# Tuning a minibinder against a Micromonospora helix-turn-helix protein

The target is a helix-turn-helix protein from Micromonospora.

Target sequence: MNAFDRLINPAWPNPTDGPAQRARAIARMYRTHLRAQNTRLCDQADEVAAEFGETWMLEREQLVEPEQEVTTAEAAELVHVQPHTIRQWATAKHPEDQSKTLLPRFGRRGKETLYLAGAVLEAALAVRRAQQKRTQSLH

Starting binder sequence: SEAEERAFRGVVEAFLRFVRALENDPPEVRDERFREFVRALEELSRRASGDSRRAFDLFAGAAYEFRPYVSEEVVEEFIEAYERAASS

Here is the predicted structure of the unmutated complex.
Amino acid sequence: MNAFDRLINPAWPNPTDGPAQRARAIARMYRTHLRAQNTRLCDQADEVAAEFGETWMLEREQLVEPEQEVTTAEAAELVHVQPHTIRQWATAKHPEDQSKTLLPRFGRRGKETLYLAGAVLEAALAVRRAQQKRTQSLH
Amino acid sequence: SEAEERAFRGVVEAFLRFVRALENDPPEVRDERFREFVRALEELSRRASGDSRRAFDLFAGAAYEFRPYVSEEVVEEFIEAYERAASS
């Protein structure tokens, strides 16, 4: 598997997580993206989740503003990858635009690199789109 | 529109049922719930515009994450449905 394929296929951070745990984590990550795009649609999704008794989707620990500054570890938790994957994204070229870094650094706090949470979310989306295009080209 | 909103809510409902099936149900039920989710996505894709189109793209992306948990036949059906919806 080449470096690009490794870039777009990051390992799940907790290999003992079962399918439902991973699905719920993924759902909450995508909810965060939806909220950033359109709070009204996110409210509708939340209403359906509440009607179904799926309160895990509504947990407040997952509140993230795009302007929020996050460390490598926090970024990894936000998008369900390992910290080394975040560092890899920070040096990788964007799959859709080779003139751009996939995940631009925002700043530093002491020895810690800081990223904008919105940039981390967008990088994760770009990786997912690249996975999808890769899979479609093999069919 | 009302049809667009119903279609979006249908996608969310089907998604939540699929997540429950991953936790509680055997593989053939998981496959059926995933097919229902794909059909709901197709319905949304026929009606979606603007923000609903972006929501469709997000949920289709989420569906790709679940490929390891359903049969290859169901994955192939999803890829074909998504290609139809994305090219329309």

Every structure and every effect on binding here comes from a computational prediction, and none is measured.

## Round 1

Are the binder mutations Arg20→Lys, Tyr64→Glu and Ile79→Gly harmful or helpful?

Result: Harmful, the prediction says. Lys20 keeps arginine's salt bridge to target Glu54 but loses its hydrogen bond to the backbone of target Phe52. Glu64 only grazes target Gln132 and Thr135, where the tyrosine rested, and Gly79 gives up target His139. The starting design remains the parent sequence, the one each round builds on.

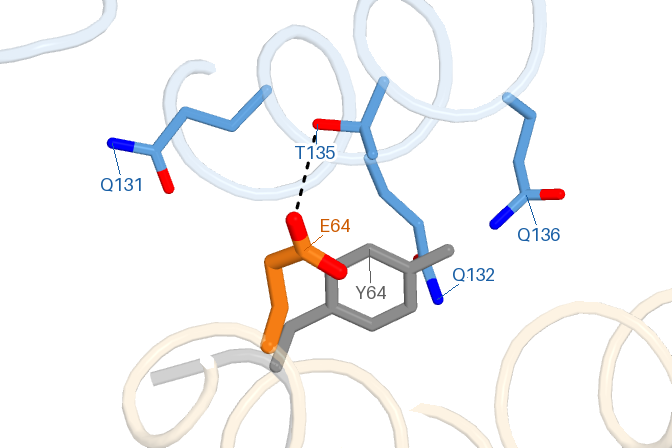
Tyr64→Glu near target Gln132 and Thr135, with the old side chain gray, the new one orange and target residues blue. In every panel, a dashed line is a polar contact in that particular model; the discussion ignores those that don't recur across predictions.

## Round 2

Does the Phe8→Leu, Arg20→Ser variant bind more tightly than the parent sequence?

Result: No, predicted binding is weaker. Phe8 spans target Leu41, Gln44 and Ala45, while the smaller leucine reaches only Leu41. Ser20 keeps none of arginine's contacts, so either shortening could be responsible.

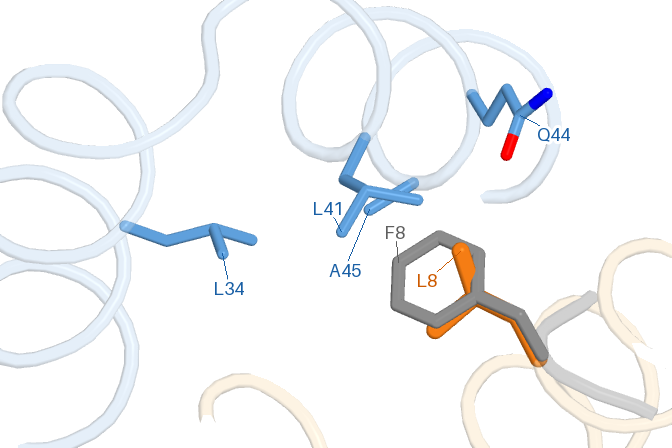
Phe8→Leu beside target Leu41, Gln44 and Ala45.

## Round 3

How would Val19→His and Ala55→Val change the interaction?

Result: They are predicted to weaken it greatly. In the parent, Val19 sits against target Ala23, and Ala55 brushes target Leu34 and Leu41. Added bulk or polarity may suit these nonpolar spots poorly, but the variant's placement is too uncertain to tell.

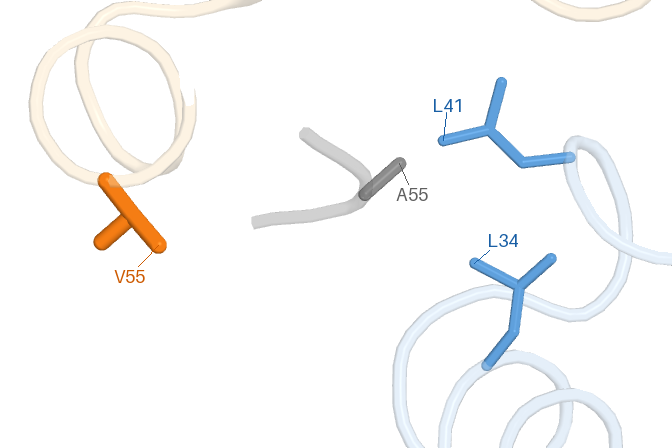
Ala55→Val overlaid on the parent's pose, near target Leu34 and Leu41.

## Round 4

How do Glu13→Phe, Leu16→Arg and Ile79→Tyr rate: do they help, hurt or stay neutral?

Result: They hurt predicted binding badly, and no reliable complex emerges. Leu16 normally nestles among target Val48, Ala49, Phe52 and Glu54, a largely greasy site where a charge is plausibly costly. The changes facing target Phe52 (position 13) and His139 (position 79) may also contribute.

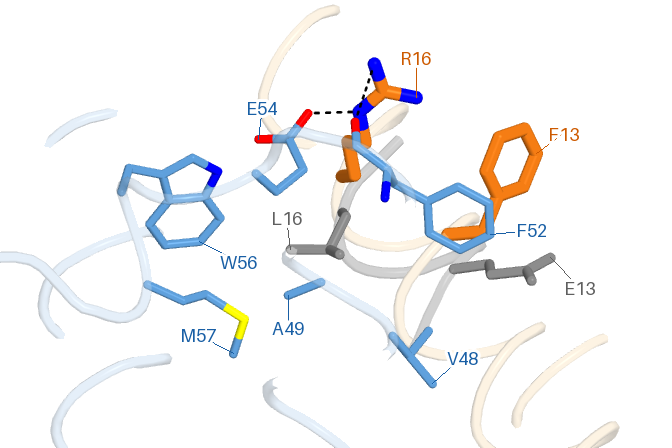
Leu16→Arg and Glu13→Phe around target Val48, Ala49, Phe52 and Glu54.

## Round 5

Do Phe8→Tyr, Arg9→Met and Glu23→Asn favor binding or disfavor it?

Result: They strongly disfavor it in the model, which cannot place the binder with any certainty. A likely cost is the loss of salt bridges, from Arg9 to target Glu47 and Glu51 and from Glu23 to target Arg24. Tyr8 also brings a hydroxyl toward target Leu41.

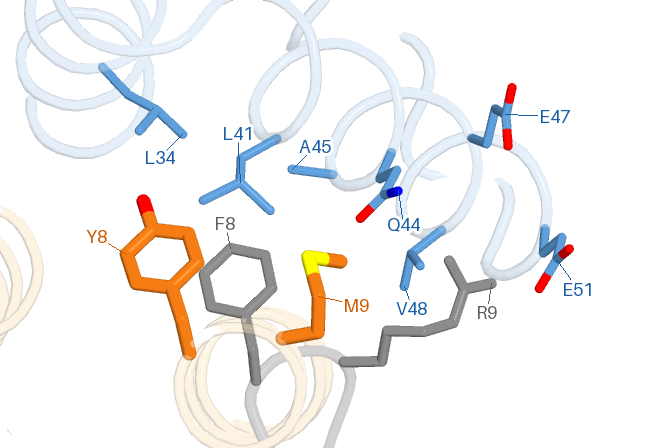
Arg9→Met and Phe8→Tyr near target Leu41, Gln44, Glu47 and Glu51.

## Round 6

Are Phe15→Gln and Asp51→Glu harmful or helpful?

Result: Helpful, by prediction. The binder's Glu51 keeps aspartate's hydrogen bond to target Asn38 and, being longer, adds a salt bridge to target Arg40. That may outweigh Gln15's looser contact with target Ala27. Both mutations enter the parent sequence.

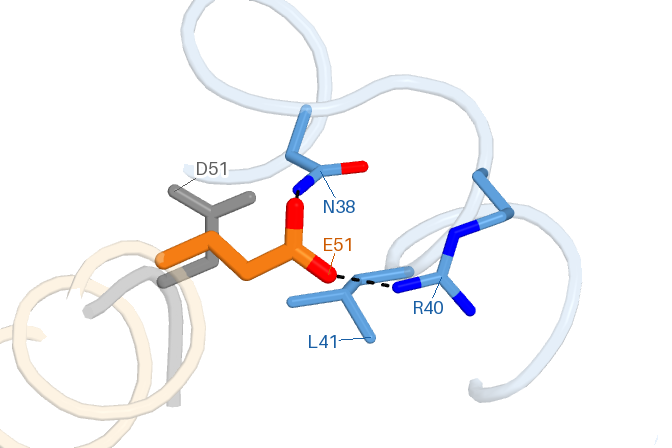
Asp51→Glu beside target Asn38 and Arg40.

## Round 7

Does the Arg20→Leu, Ala62→Phe variant bind more tightly than the new parent sequence?

Result: No, modelled binding is much weaker. Leu20 cannot form arginine's polar links to target Phe52 and Glu54. Phe62 adds target Ala23 to alanine's contact with Tyr30, but the binder shifts and its Glu51 loses the bond to target Asn38. The ring may be too bulky here.

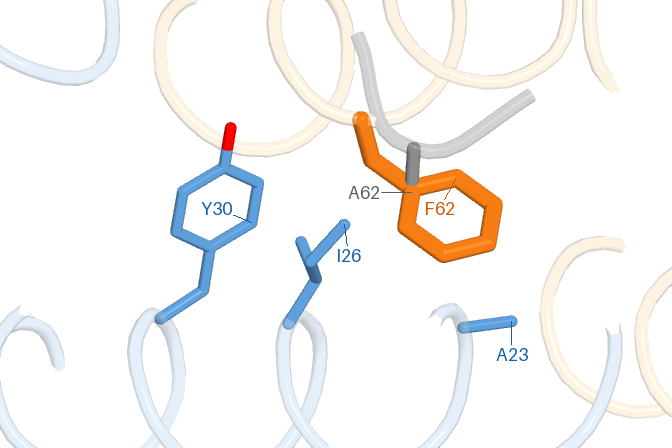
Ala62→Phe among target Ala23, Ile26 and Tyr30.

## Round 8

How would Glu5→Lys and Glu13→Leu change the interaction?

Result: They likely wouldn't change predicted binding. Lys5 draws back from target Gln44, while Leu13 keeps target Phe52 and adds Val48. The effects may be small or may cancel, and neither mutation is kept.

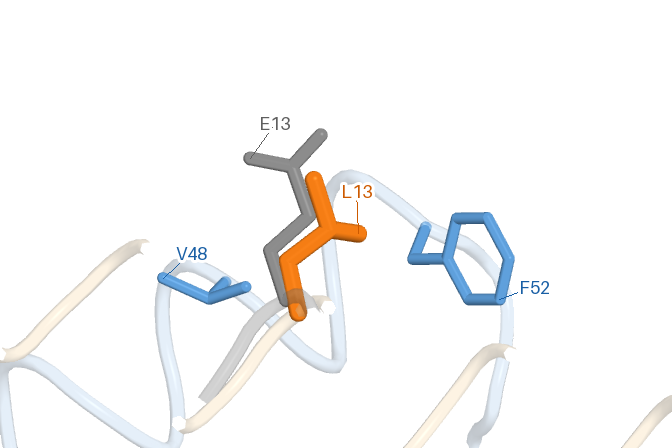
Glu13→Leu next to target Val48 and Phe52.

## Round 9

Do Ser52→Tyr and Leu58→Trp help, hurt or make no difference?

Result: They hurt, in the prediction. Tyr52 makes fuller contact with target Leu41 than serine does. Trp58 keeps target Tyr30, His33 and Leu125 and gains a hydrogen bond to Gln37, but loses Leu34. The contacts don't clearly explain the decline.

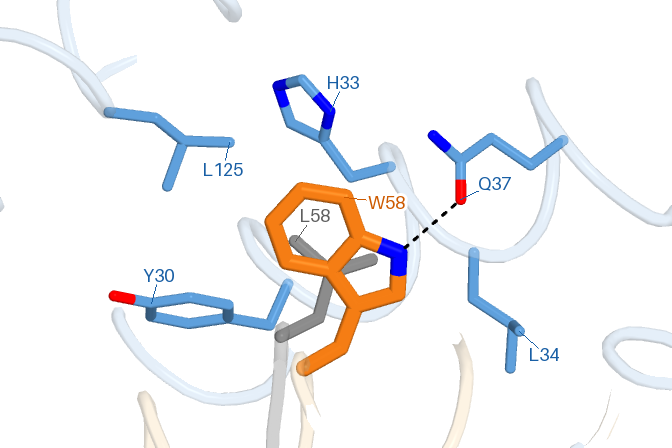
Leu58→Trp among target Tyr30, His33, Leu34 and Gln37.

## Round 10

Do Val12→Ile and Val19→Met favor binding or disfavor it?

Result: They sharply disfavor computed binding. Both keep their target neighbors: Ala45 and Val48 for position 12, and Ala23, Arg24 and Trp56 for position 19. However, binder Leu16 loses target Trp56 and binder Leu22 loses target Ala20. The new shapes may nudge the first helix out of place, though the size of the drop is unexplained.

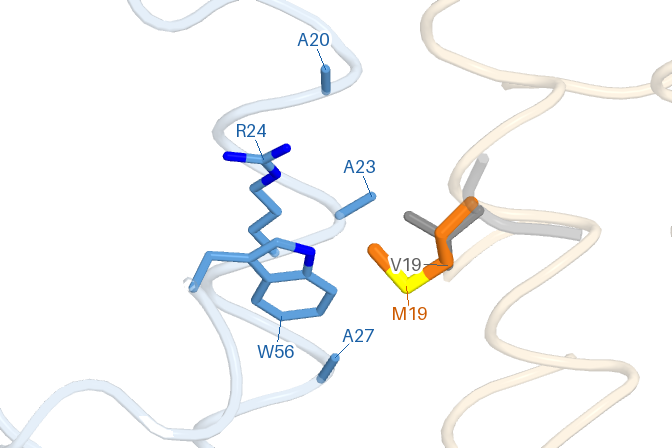
Val19→Met beside target Ala23, Arg24 and Trp56.

## Round 11

Are Arg17→Thr and Glu23→Gln harmful or helpful?

Result: Harmful, the model suggests. The short Thr17 hardly reaches target Phe52, which arginine lies against. Gln23 touches target Ala20 but trades the salt bridge with Arg24 for a hydrogen bond, probably a weaker link.

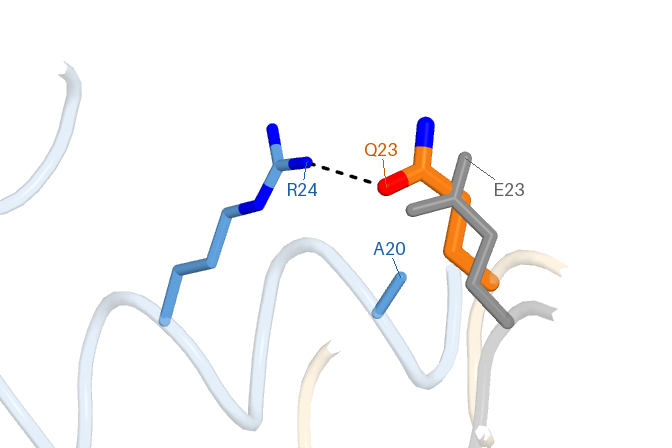
Glu23→Gln near target Ala20 and Arg24.

## Round 12

Does the Gln15→Phe, Glu51→Gly variant bind more tightly than the parent sequence?

Result: No, it is expected to bind far more weakly. Phe15 regains contact with target Ala27, but Gly51 forfeits the bonds to target Asn38 and Arg40. Since the starting design accommodates Phe15, suspicion falls on glycine, which also tends to destabilize helices.

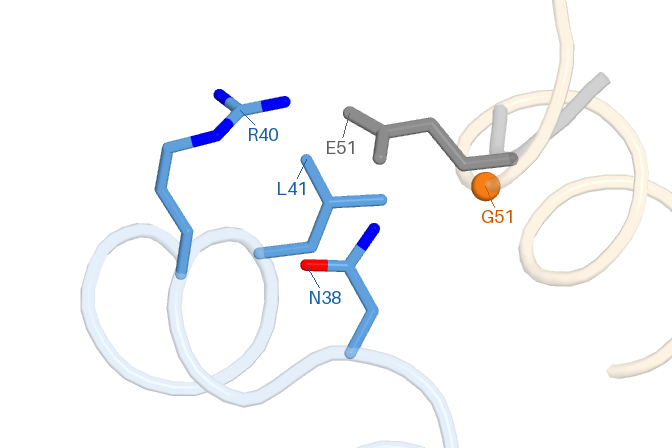
Glu51→Gly near target Asn38, Arg40 and Leu41.

## Round 13

How would Glu51→Asp and Glu65→Ile change the interaction?

Result: They would weaken it severely in the model, leaving no dependable arrangement. Aspartate at 51 falls short of target Arg40 in the starting design. Isoleucine cannot replace Glu65's hydrogen bond to target Tyr30 or its salt bridge to Arg128, so both mutations may cost polar links.

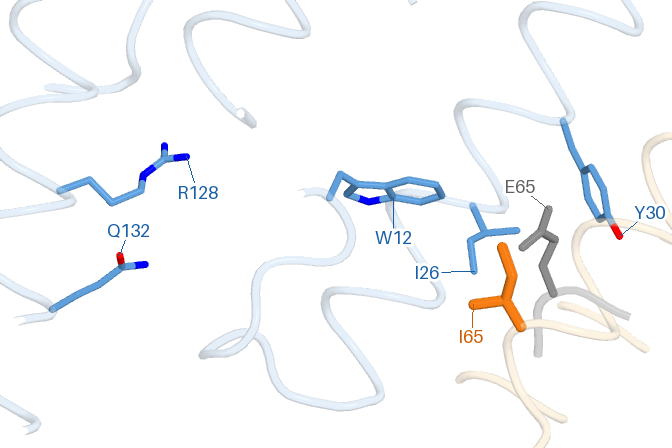
Glu65→Ile among target Ile26, Tyr30 and Arg128.

## Round 14

Do Val19→Leu, Glu65→Gln and Arg67→Ser help, hurt or make no difference?

Result: They help predicted binding. Leu19 stays against target Ala23 and Trp56 while leaving Arg24. Gln65 gives up the Arg128 salt bridge and Tyr30 hydrogen bond, but still touches both target residues and bonds to Gln131. Ser67 sheds only a faint contact with target Thr135. Credit can't be divided, and all three join the parent sequence.

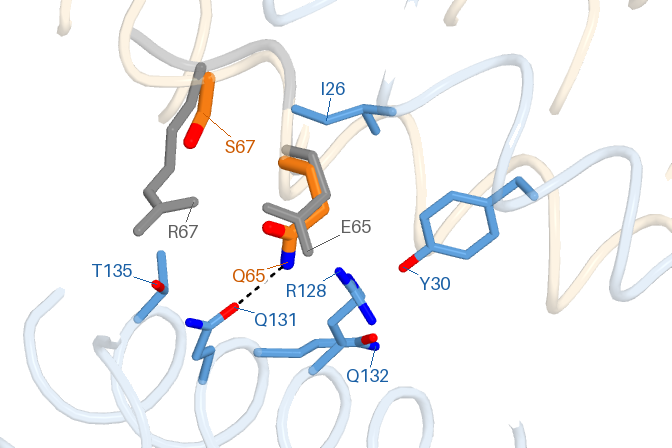
Glu65→Gln and Arg67→Ser near target Tyr30, Arg128, Gln131 and Thr135.

## Round 15

Do Phe8→Tyr, Ser52→Glu and Gln65→Lys favor binding or disfavor it?

Result: They disfavor it, by prediction. Tyr8 hydrogen-bonds to the backbone of target Leu41 but loses Ala45. Glu52, like serine, only skims that leucine. Lys65 keeps the bond to target Gln131 but loses contact with Arg128, perhaps because the positive charges repel.

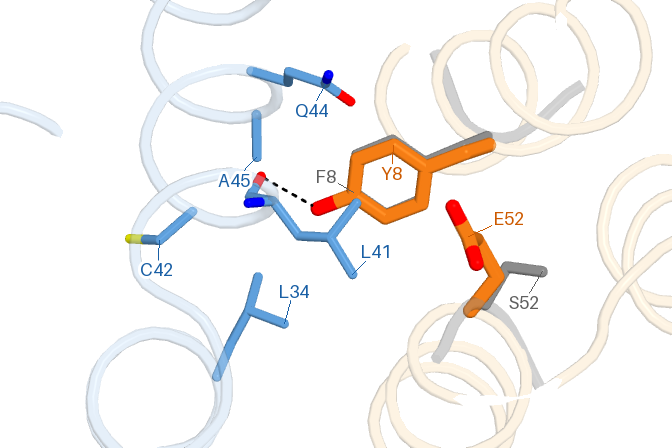
Phe8→Tyr and Ser52→Glu around target Leu41, Gln44 and Ala45.

## Round 16

Are Leu16→Phe and Ala62→Leu harmful or helpful?

Result: Helpful, according to the model. Phe16 keeps leucine's contacts and extends to target Trp56 and Met57. Leu62 adds target Ile26 and Ala27 to Tyr30, and binder Gln65 gains a hydrogen bond to target Arg128. Both mutations seem to fill spare hydrophobic space, and both enter the parent sequence.

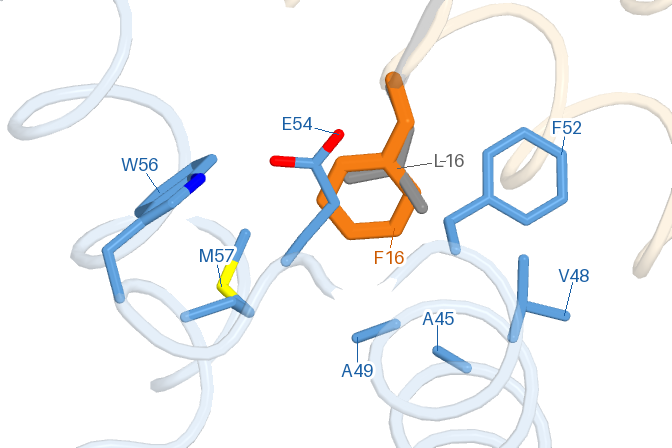
Leu16→Phe among target Val48, Phe52, Trp56 and Met57.

## Round 17

Does the Phe8→His, Arg20→Glu variant bind more tightly than the parent sequence?

Result: No, computed binding is far weaker. His8 hydrogen-bonds to target Gln44 but loses Ala45. Glu20 abandons arginine's links to target Phe52 and Glu54, plausibly repelled by the latter. Binder Gln65 also loses its hydrogen bonds to the target.

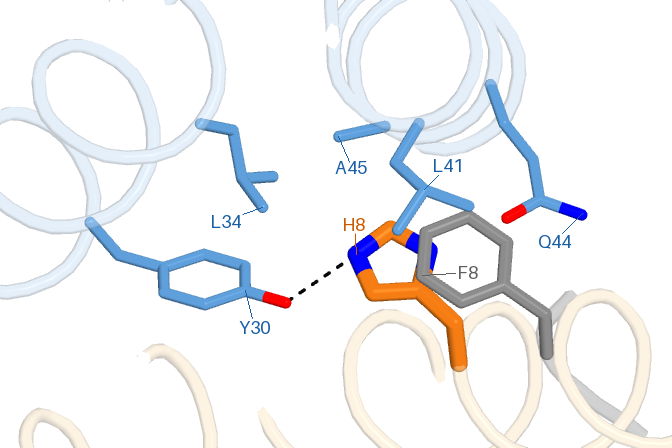
Phe8→His beside target Leu41, Gln44 and Ala45.

## Round 18

How would Glu5→Val and Phe59→Ile change the interaction?

Result: Predicted binding would stay about the same. Val5 swaps a salt bridge with target Arg40 for contact with Gln44, and Ile59 lets go of target Leu34. A new hydrogen bond from binder Arg9 to target Gln44 may compensate. The parent sequence stands.

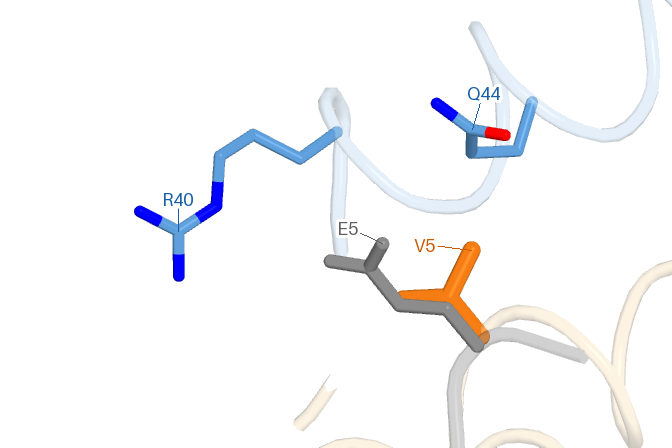
Glu5→Val near target Arg40 and Gln44.

## Round 19

Do Leu19→Thr and Leu22→Arg help, hurt or make no difference?

Result: They hurt heavily in the prediction, and the binder finds no convincing position. Leu19 covers target Ala23 and Trp56, and Leu22 covers target Pro19 and Ala20. Polar replacements probably suit this nonpolar surface poorly.

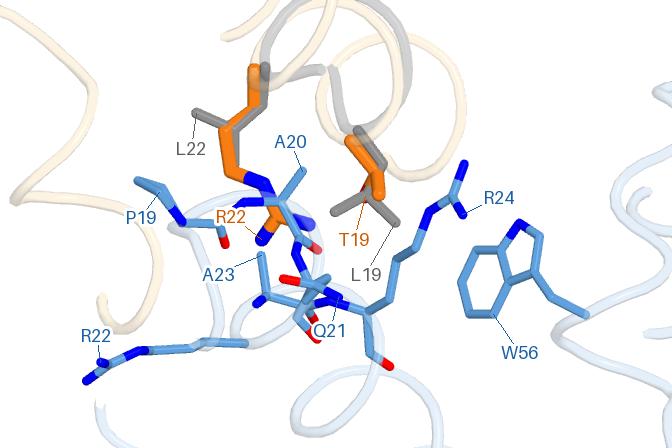
Leu22→Arg and Leu19→Thr overlaid on the parent's pose, near target Pro19, Ala20, Ala23 and Trp56.

## What the target wants

The best design comes from round 16 and is predicted to bind far better than the start, with a confidently modelled interface. It carries Phe15→Gln, Leu16→Phe, Val19→Leu, Asp51→Glu, Ala62→Leu, Glu65→Gln and Arg67→Ser.

Final binder sequence: SEAEERAFRGVVEAQFRFLRALENDPPEVRDERFREFVRALEELSRRASGESRRAFDLFAGLAYQFSPYVSEEVVEEFIEAYERAASS

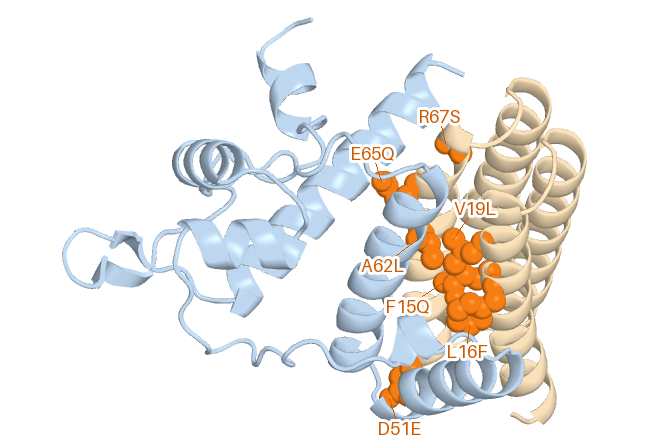
The final complex, with the target pale blue, the binder pale orange and side chains that differ from the start as orange spheres.

Because mutations always come in groups, preferences at single positions are inferences. The predictions favor a well-fitted hydrophobic stripe on the binder's first helix: Phe8, Val12, Phe16, Leu19 and Leu22. It covers the target from Leu41 to Met57 and around Pro19 to Ala23. On the third helix, they favor leucines at 58 and 62 against target Tyr30 and its neighbors.

Around that core, they favor matched polar partners: Arg9 for target Glu47 and Glu51, Arg20 for target Glu54 and the Phe52 backbone, and Glu23 for target Arg24. The binder's Glu51 suits target Asn38, and its Gln65 suits target Arg128 and Gln131. Positions 5 and 59 look more forgiving.

The predictions argue against replacing Phe8 or Arg20, putting polar or charged groups into the hydrophobic stripe, shortening Glu51 or stripping the polar tip from position 65. Extra bulk has to fit: phenylalanine at 16 and leucine at 62 are favored together, while the variants with large rings at 58 or 62 fare worse.